Researcher: What is the target?

Modeller: An RCK N-terminal domain-containing protein from Flavobacterium urocaniciphilum, possibly just one domain of it. The site spans helices and loops, mixing aromatic, aliphatic and polar side chains. Every structure and binding effect here is computed, not measured.

Researcher: The target sequence is: MVAMFFYKMIFMRNVYVYDKKKYFYFFLRKRLINDFNLLRINESEMLNFKSTNNNDICIFVLNDVIDAIDFIKFNSLFKDRIIICTEKKYIHEEFNILLKNKSVDISKLKNGFVQDLLFKINKLITY

The starting nanobody, numbered sequentially rather than by an antibody scheme, is: QVQLQESGGGLVQPGGSLRLSCAASGTDLSIRLVGWYRQAPGKERELVASITSKGITAYAESVEGRFTISRDNVKNTLYLQMNSLKPEDTAMYYCRDFGTNSWGQGTQVTVSS

In silico complex, binder last:
Amino acid sequence: MVAMFFYKMIFMRNVYVYDKKKYFYFFLRKRLINDFNLLRINESEMLNFKSTNNNDICIFVLNDVIDAIDFIKFNSLFKDRIIICTEKKYIHEEFNILLKNKSVDISKLKNGFVQDLLFKINKLITY
Amino acid sequence: QVQLQESGGGLVQPGGSLRLSCAASGTDLSIRLVGWYRQAPGKERELVASITSKGITAYAESVEGRFTISRDNVKNTLYLQMNSLKPEDTAMYYCRDFGTNSWGQGTQVTVSS
């Protein structure tokens, strides 16, 4: 317990999760909490969110294209270290091309989306 | 100090199989995000496969269904089983502990007829 907490503080990559409904954050936390430092950004925190470490990653849940303006801000703040997660196939298809394969379809009908998301997170972890 | 040592590379014909090993000391792979990368001559090092502390695996599209990452917690060793090898799999293969950003020295895999 103590050794794991110390390891998490020093060695784990920060992964911020922006999800207006917050249930995707808890879904990811259950699966990835031992591997990443998962940090939730709520809507009010987004307005005042100003800086990140150079290695921080953002998972942005985008289910309504009107929220793409908020995505543009976060993409700039995270210096393209951002992955879109969406339940909408047309958003996934559009942004996967736009962001060079940094979108994940998280709808219930897609098997293996956790594995796809994990691969894309790990690909953003530079050496 | 973390040390990672790869082995198991070699020369193999297309369609063949190899099993890579990465022995670790100074870190406990059972509680780590760990993975395999490869680097072909003149190319950037690319992620091939990874496994989380809870055993969730992820693979590059080019190797999905052919390669299997696994871990032996007793031996503190990471494995990559490579089946149906193709010439384009030719590369130096490296294991990585993501948390400590530690790398092995690499093991060469060459697939040629």

The first mutant is S53Y/K54Q/Y59F, all in the nanobody's CDR2. S53 hydrogen-bonds to target D35 through both backbone and side chain, K54 bonds to the backbone of target K30, and Y59 grazes target F119. I'm tempted to drop it from the panel. Would I miss a better binder?

Modeller: No, drop it; predicted binding declines sharply. No reliable pose emerges. Tyrosine may be too long to replace serine's bond, but the three substitutions can't be separated.

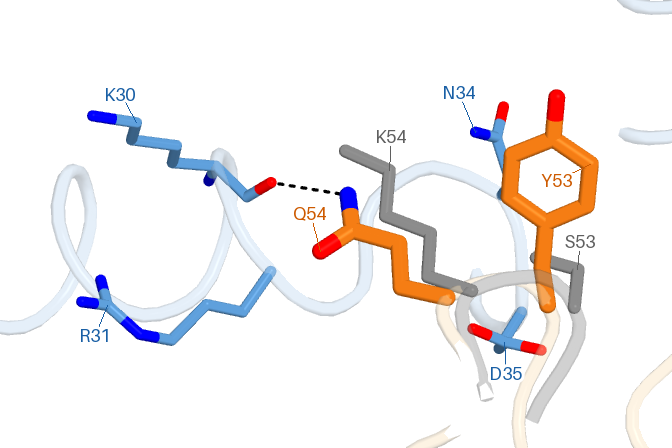
K54Q and S53Y near target K30, R31, N34 and D35, with old side chains gray, new ones orange and target residues blue. The close-ups each come from a single predicted structure, whose polar contacts are dashed; a bond that most other predictions lack is treated as absent in the text.

Researcher: S53Y/T57P/Y59F again changes the serine and tyrosine, plus T57, which brushes target Q115 and L118. Is it worth synthesizing for tighter binding?

Modeller: No, it is predicted to bind worse than the start. Y53 rests against target N34 and keeps the backbone bond to D35, but the side-chain bond disappears, a plausible cost. P57 and F59 make only slight contact.

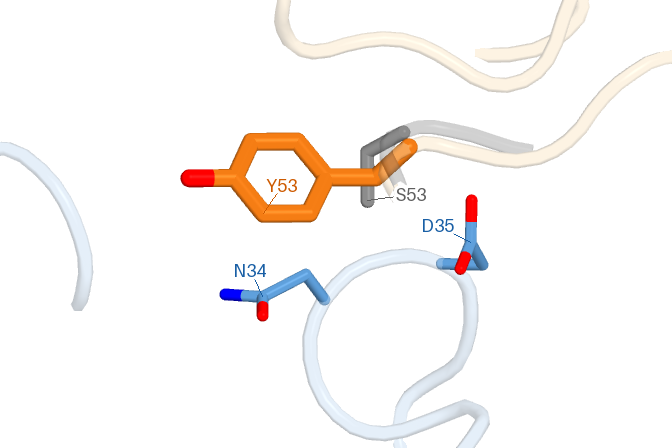
S53Y beside target N34 and D35.

Researcher: In L33M/I56T/F98L, CDR1's L33 starts against target F36 and N122, CDR2's I56 against target L118, and CDR3's F98 against target N122 and I125. Help, hindrance or neither?

Modeller: A large hindrance, as modelled. M33 trades target N122 for D35, T56 still meets L118, and L98 loses I125. Smaller side chains at 56 and 98 may bury less hydrophobic surface.

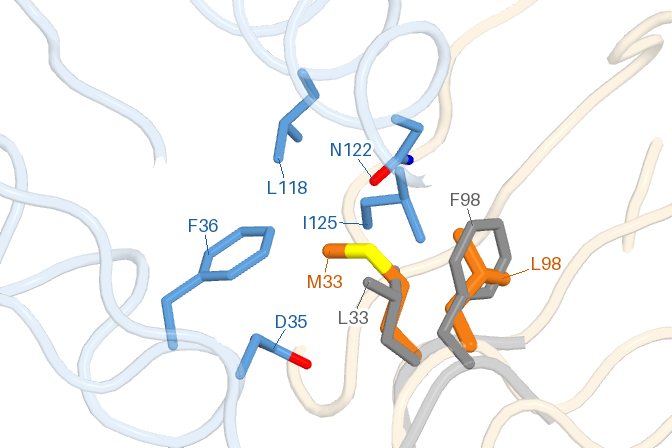
L33M and F98L with target D35, F36, L118, N122 and I125.

Researcher: S53A/Y59R/F98W changes the serine bonded to target D35, the tyrosine near target F119 and the phenylalanine on target N122 and I125. Would it outcompete the start?

Modeller: No, it is expected to lose heavily, and its placement is uncertain. Alanine has no hydroxyl to offer, and tryptophan might crowd the space phenylalanine fills.

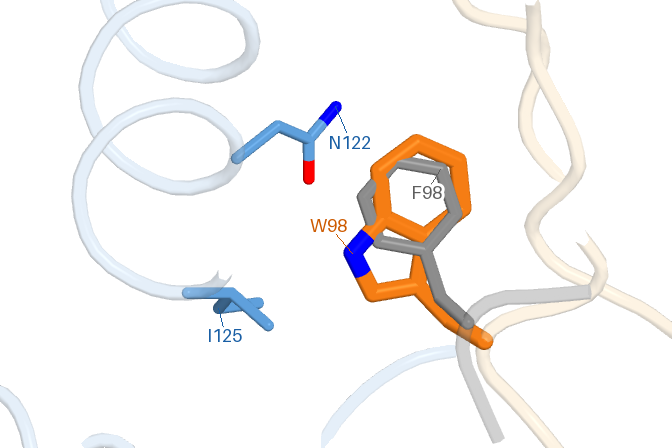
F98W near target N122 and I125.

Researcher: Y59F/G99N involves two light contacts: Y59 with target F119, and CDR3's G99 with target Y7 and F11. Would dropping it mean missing a better binder?

Modeller: Yes, keep it; it is predicted to bind better and becomes the best design so far. N99 hydrogen-bonds to the backbone of target F11 through both its own backbone and its side chain. F59 still only skims target F119, and L33 loses target N122. The new bonds are the likelier explanation, though neither substitution appears alone.

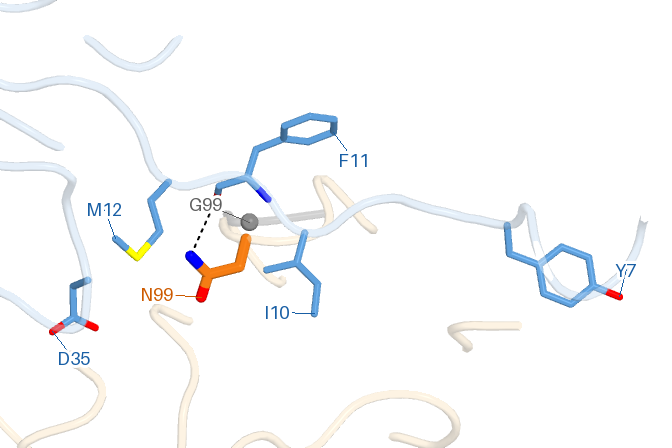
G99N among target Y7, I10, F11, M12 and D35.

Researcher: On that background comes I31V/S53Y/K54Q. CDR1's I31 has no steady contact, while S53 and K54 bond to target D35 and K30. Is it worth making?

Modeller: No, it probably binds far worse. V31 remains unengaged, and Q54 keeps the K30 bond while adding target R31. Y53 again lacks the side-chain bond to D35, and I56 loses target L118. Tyrosine at 53 is a recurring suspect.

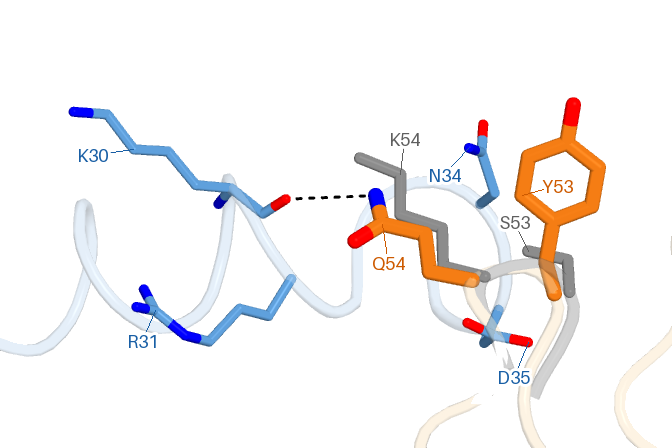
K54Q and S53Y with target K30, R31, N34 and D35.

Researcher: What's your verdict on L33N/T57E/F59L? L33 lies against target F36, T57 skims target Q115 and L118, and F59 skims target F119.

Modeller: A major hindrance in the prediction. N33 meets target D35 and hydrogen-bonds to N122, but gives up F36, while I56 loses target R31. E57 and L59 stay peripheral. Perhaps a polar bond cannot repay the loss of leucine against an aromatic ring.

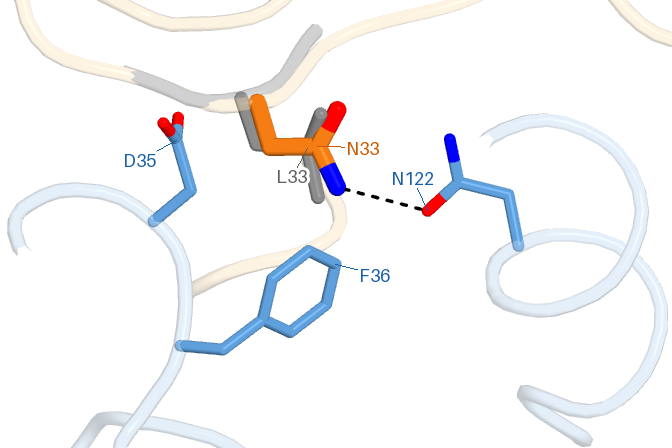
L33N near target D35, F36 and N122.

Researcher: Next is R32L/I56T/F59M. CDR1's R32 brushes target I10 and D35, I56 nestles against target R31, V114 and L118, and F59 is just within reach of target F119. Would it outcompete the best design so far?

Modeller: No, it would likely lose badly. The pose shifts, and all three new residues make only glancing contact. Threonine, smaller and more polar than isoleucine, probably covers the patch around target L118 less well.

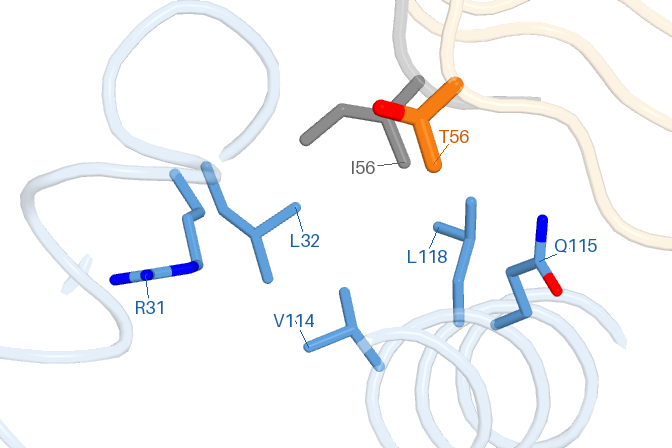
I56T with target R31, L32, V114, Q115 and L118.

Researcher: L33R/F59Y/N99R replaces the leucine on target F36, the phenylalanine near target F119 and the asparagine bonded to target F11. Would I lose a better binder by skipping it?

Modeller: No, computed binding falls steeply, with no dependable pose. Long, charged arginines may suit neither an aromatic neighbour at 33 nor close backbone bonding at 99.

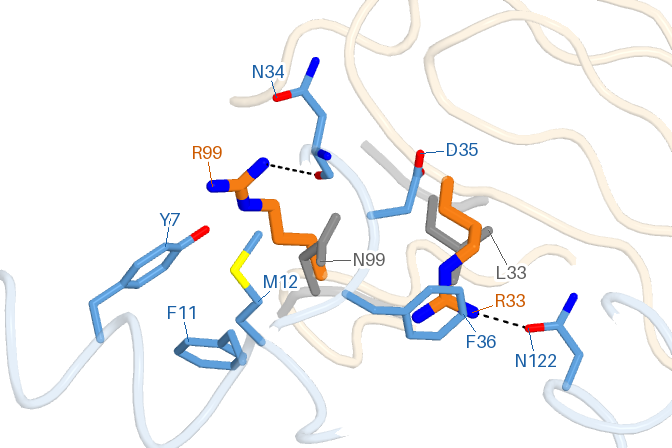
N99R and L33R near target Y7, F11, M12, D35 and F36.

Researcher: Is S53H/R96I/T100L worth synthesizing? S53 holds target D35; in CDR3, R96 bonds to the backbone of target T126, and T100 grazes target K8, M9 and I10.

Modeller: No, expect much weaker binding. The model cannot settle on an arrangement. Isoleucine cannot make arginine's side-chain bond and histidine is bulkier than serine, so two polar links may be disrupted together.

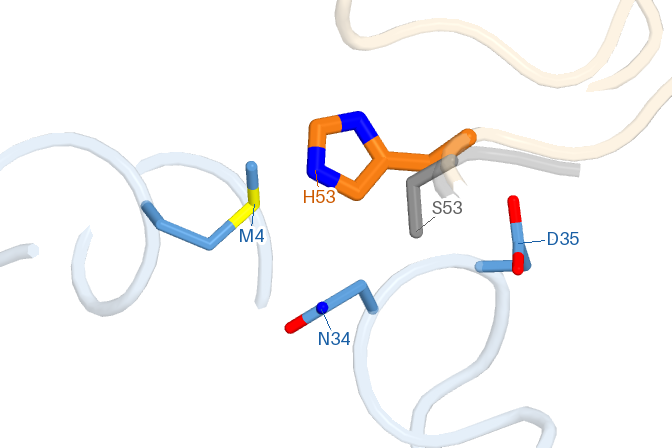
S53H beside target M4, N34 and D35.

Researcher: And S53G/F98H/T100S? S53 and T100 begin as just described, and F98 leans on target N122 and I125. Help or hindrance?

Modeller: A severe hindrance by prediction, again without a trustworthy pose. Glycine removes the hydroxyl and histidine makes the ring more polar; either could matter.

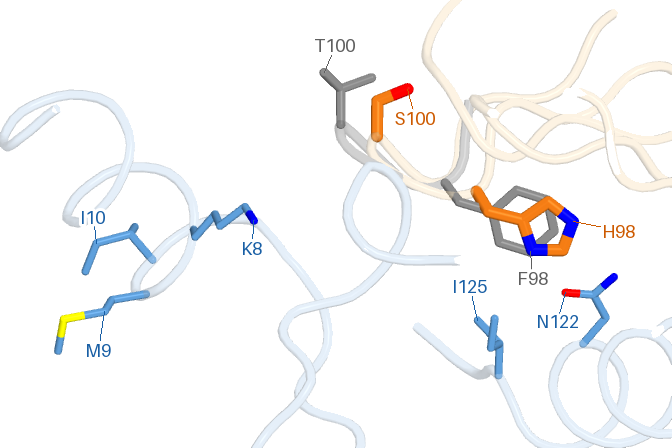
F98H and T100S with target K8, M9, I10, N122 and I125.

Researcher: Would T52S/A58S/S102D outcompete the best design so far? In CDR2, T52 sits against target D35 and L118, and A58 against target L118 and F119. CDR3's S102 has no stable partner.

Modeller: Yes, the prediction puts it ahead, so all three carry forward. D102 forms a salt bridge with target K8, S58 keeps alanine's contacts, and S52 eases off as L33 gains target D35. The charge pair could help, as could the repacking, but neither is isolated.

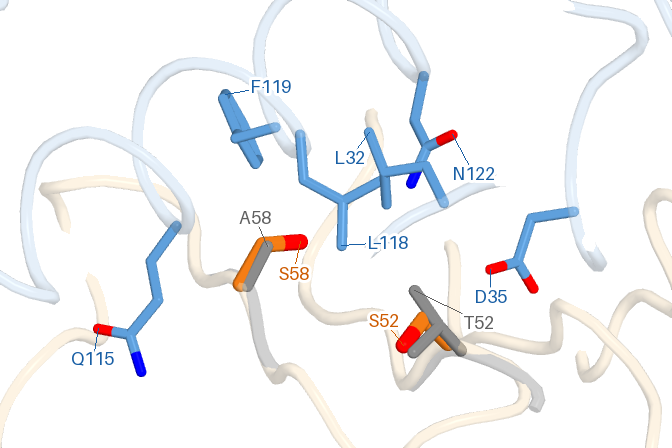
A58S and T52S with target L32, D35, Q115, L118, F119 and N122.

Researcher: S58A/F59Y/N99R restores two starting residues and changes the asparagine. S58 contacts target L118 and F119, F59 brushes F119, and N99 pairs backbones with target F11. Would leaving it out cost me a better binder?

Modeller: No, modelled binding declines. A58 loses target L118, Y59 stays marginal, and R99 lies against target M12 without the F11 bond. Arginine may be too long to seat the loop as asparagine does.

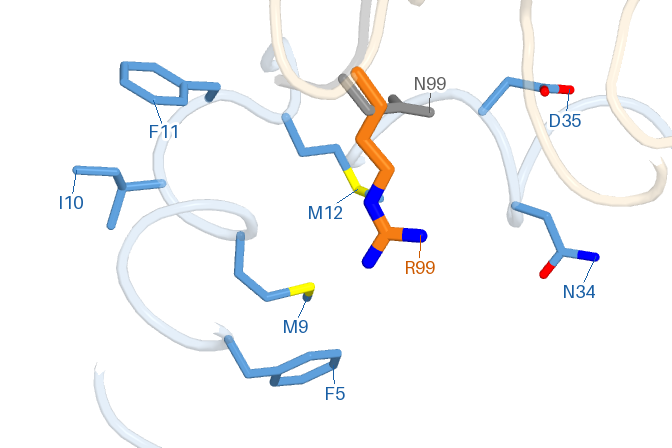
N99R near target M9, I10, F11, M12 and D35.

Researcher: Is K54Q/T57P/D97E worth making? K54 bonds to target K30's backbone, T57 grazes target Q115, and CDR3's D97 has no consistent contact.

Modeller: Yes, it is predicted to bind tighter and becomes the best design so far. Q54 keeps the bond and adds target R31, P57 settles against Q115, and E97 hydrogen-bonds to target Y7. Nanobody R32 and N99 also gain Y7, although N99 loses its backbone pairing with target F11 and F98 loses target I125.

Glutamate's extra reach may help, as may removing a positive charge beside target K30 and R31. K54Q and T57P previously appeared only alongside S53Y, which strengthens the suspicion against that tyrosine.

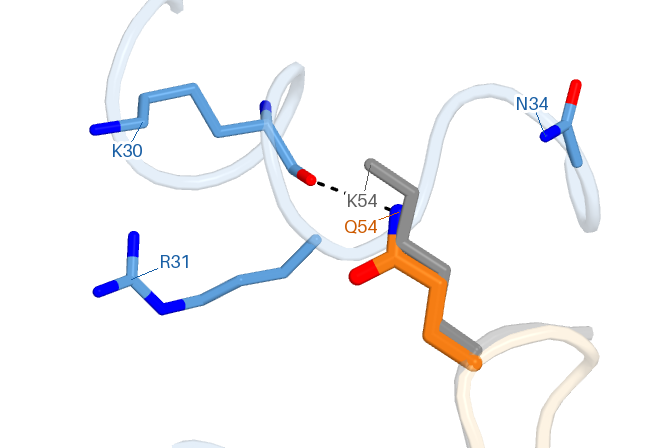
K54Q with target K30, R31 and N34.

Researcher: What about S53M/I56S? S53 now touches target N34 besides bonding to D35, and I56 spans target R31, V114, Q115 and L118.

Modeller: A large predicted hindrance, with no convincing pose. Methionine lacks the hydroxyl and serine lacks isoleucine's hydrophobic bulk, so CDR2 may lose two anchors at once.

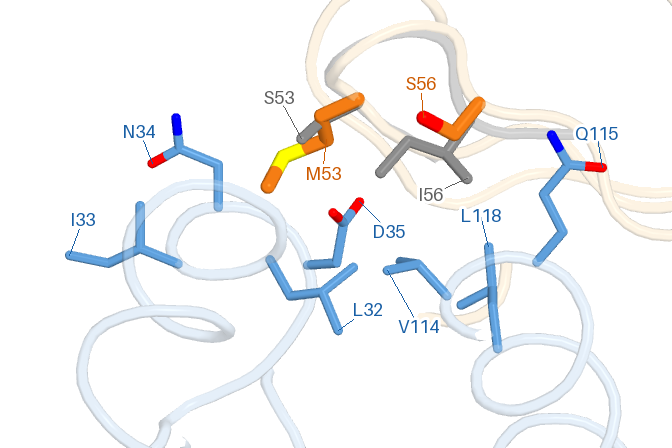
I56S and S53M, laid onto the earlier design's pose, near target N34, D35, V114, Q115 and L118.

Researcher: Would S53T/N99G outcompete the best design so far? S53 is as before, while N99 rests on target Y7, F11 and M12 and bonds to the backbone of target D35.

Modeller: No, it is expected to fall far behind. T53 preserves both bonds to D35, but G99 merely brushes target I125, and T100 loses F11. That points toward the missing asparagine, although threonine's extra methyl could also cost something.

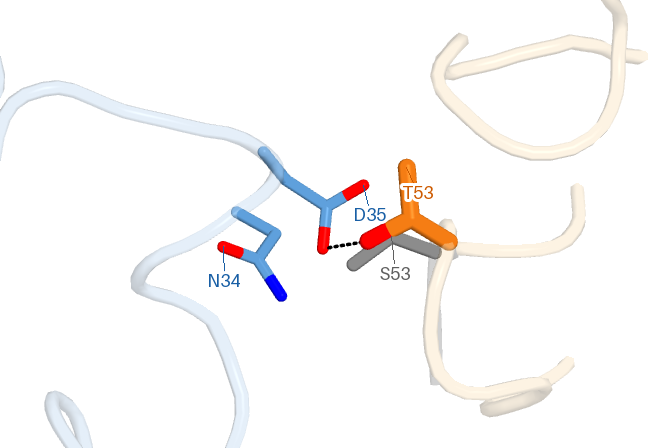
S53T beside target N34 and D35.

Researcher: In R32K/S52D/T100V, R32 starts against target Y7, S52 skims target D35 and L118, and T100 lies on target Y7 and F11. Would dropping it forfeit a better binder?

Modeller: No, predicted binding is much poorer and the pose is unresolved. Aspartate at 52 might repel target D35, and the other two substitutions could disturb the contacts around Y7.

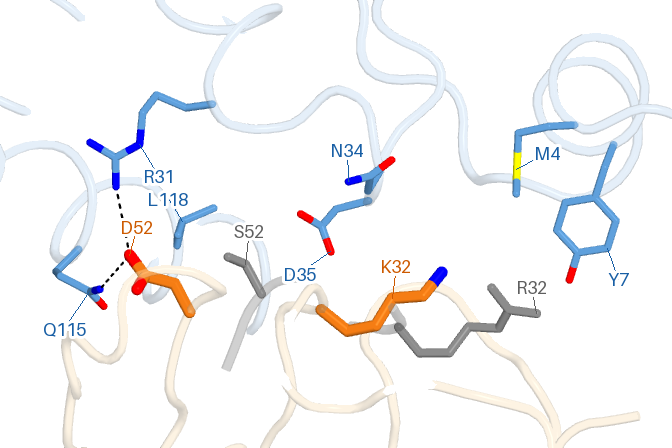
R32K and S52D near target Y7, R31, N34, D35 and L118.

Researcher: Which design is best overall?

Modeller: The one carrying T52S/K54Q/T57P/A58S/Y59F/D97E/G99N/S102D. It is predicted to bind far better than the start, with a confidently modelled interface.

Its sequence is: QVQLQESGGGLVQPGGSLRLSCAASGTDLSIRLVGWYRQAPGKERELVASISSQGIPSFAESVEGRFTISRDNVKNTLYLQMNSLKPEDTAMYYCREFNTNDWGQGTQVTVSS

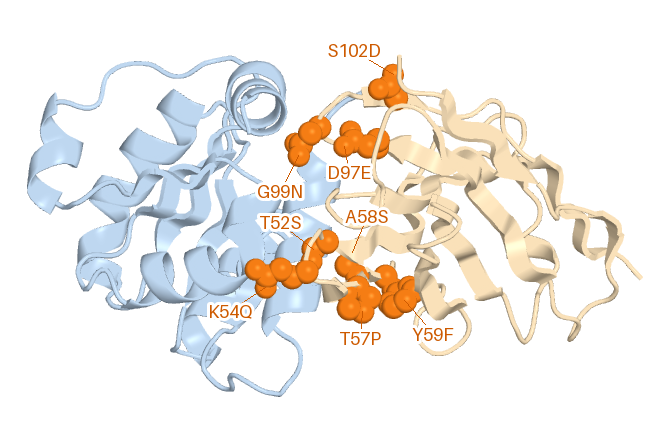
The final complex, with the target pale blue, the nanobody pale orange and side chains that differ from the start as orange spheres.

Researcher: So what does this target want from a binder?

Modeller: The predictions favor a small hydrogen-bonding serine at nanobody position 53 for target D35, hydrophobic isoleucine at 56 over target V114 and L118, and leucine at 33 against target F36. Glutamine at 54, proline at 57 and serine at 58 extend that surface from target K30 and R31 to Q115 and F119.

In CDR3, they favor asparagine at 99, with E97, T100 and CDR1's R32 gathered around target Y7 and F11. F98 rests on target N122, and R96 bonds to target T126. Nanobody S50, L47, A60, R45 and W103 support the rest, at target N122, F119 and Y127, but were never varied. D102's salt bridge is not among the final contacts, so its value is uncertain.

They argue against bulk or loss of the hydroxyl at 53, small polar residues at 56, arginine or glycine at 99, and perhaps acid at 52. Replacements at 33 and 98 also appear only in mutants predicted to bind worse. Since every mutant combines substitutions, each of these preferences remains an inference.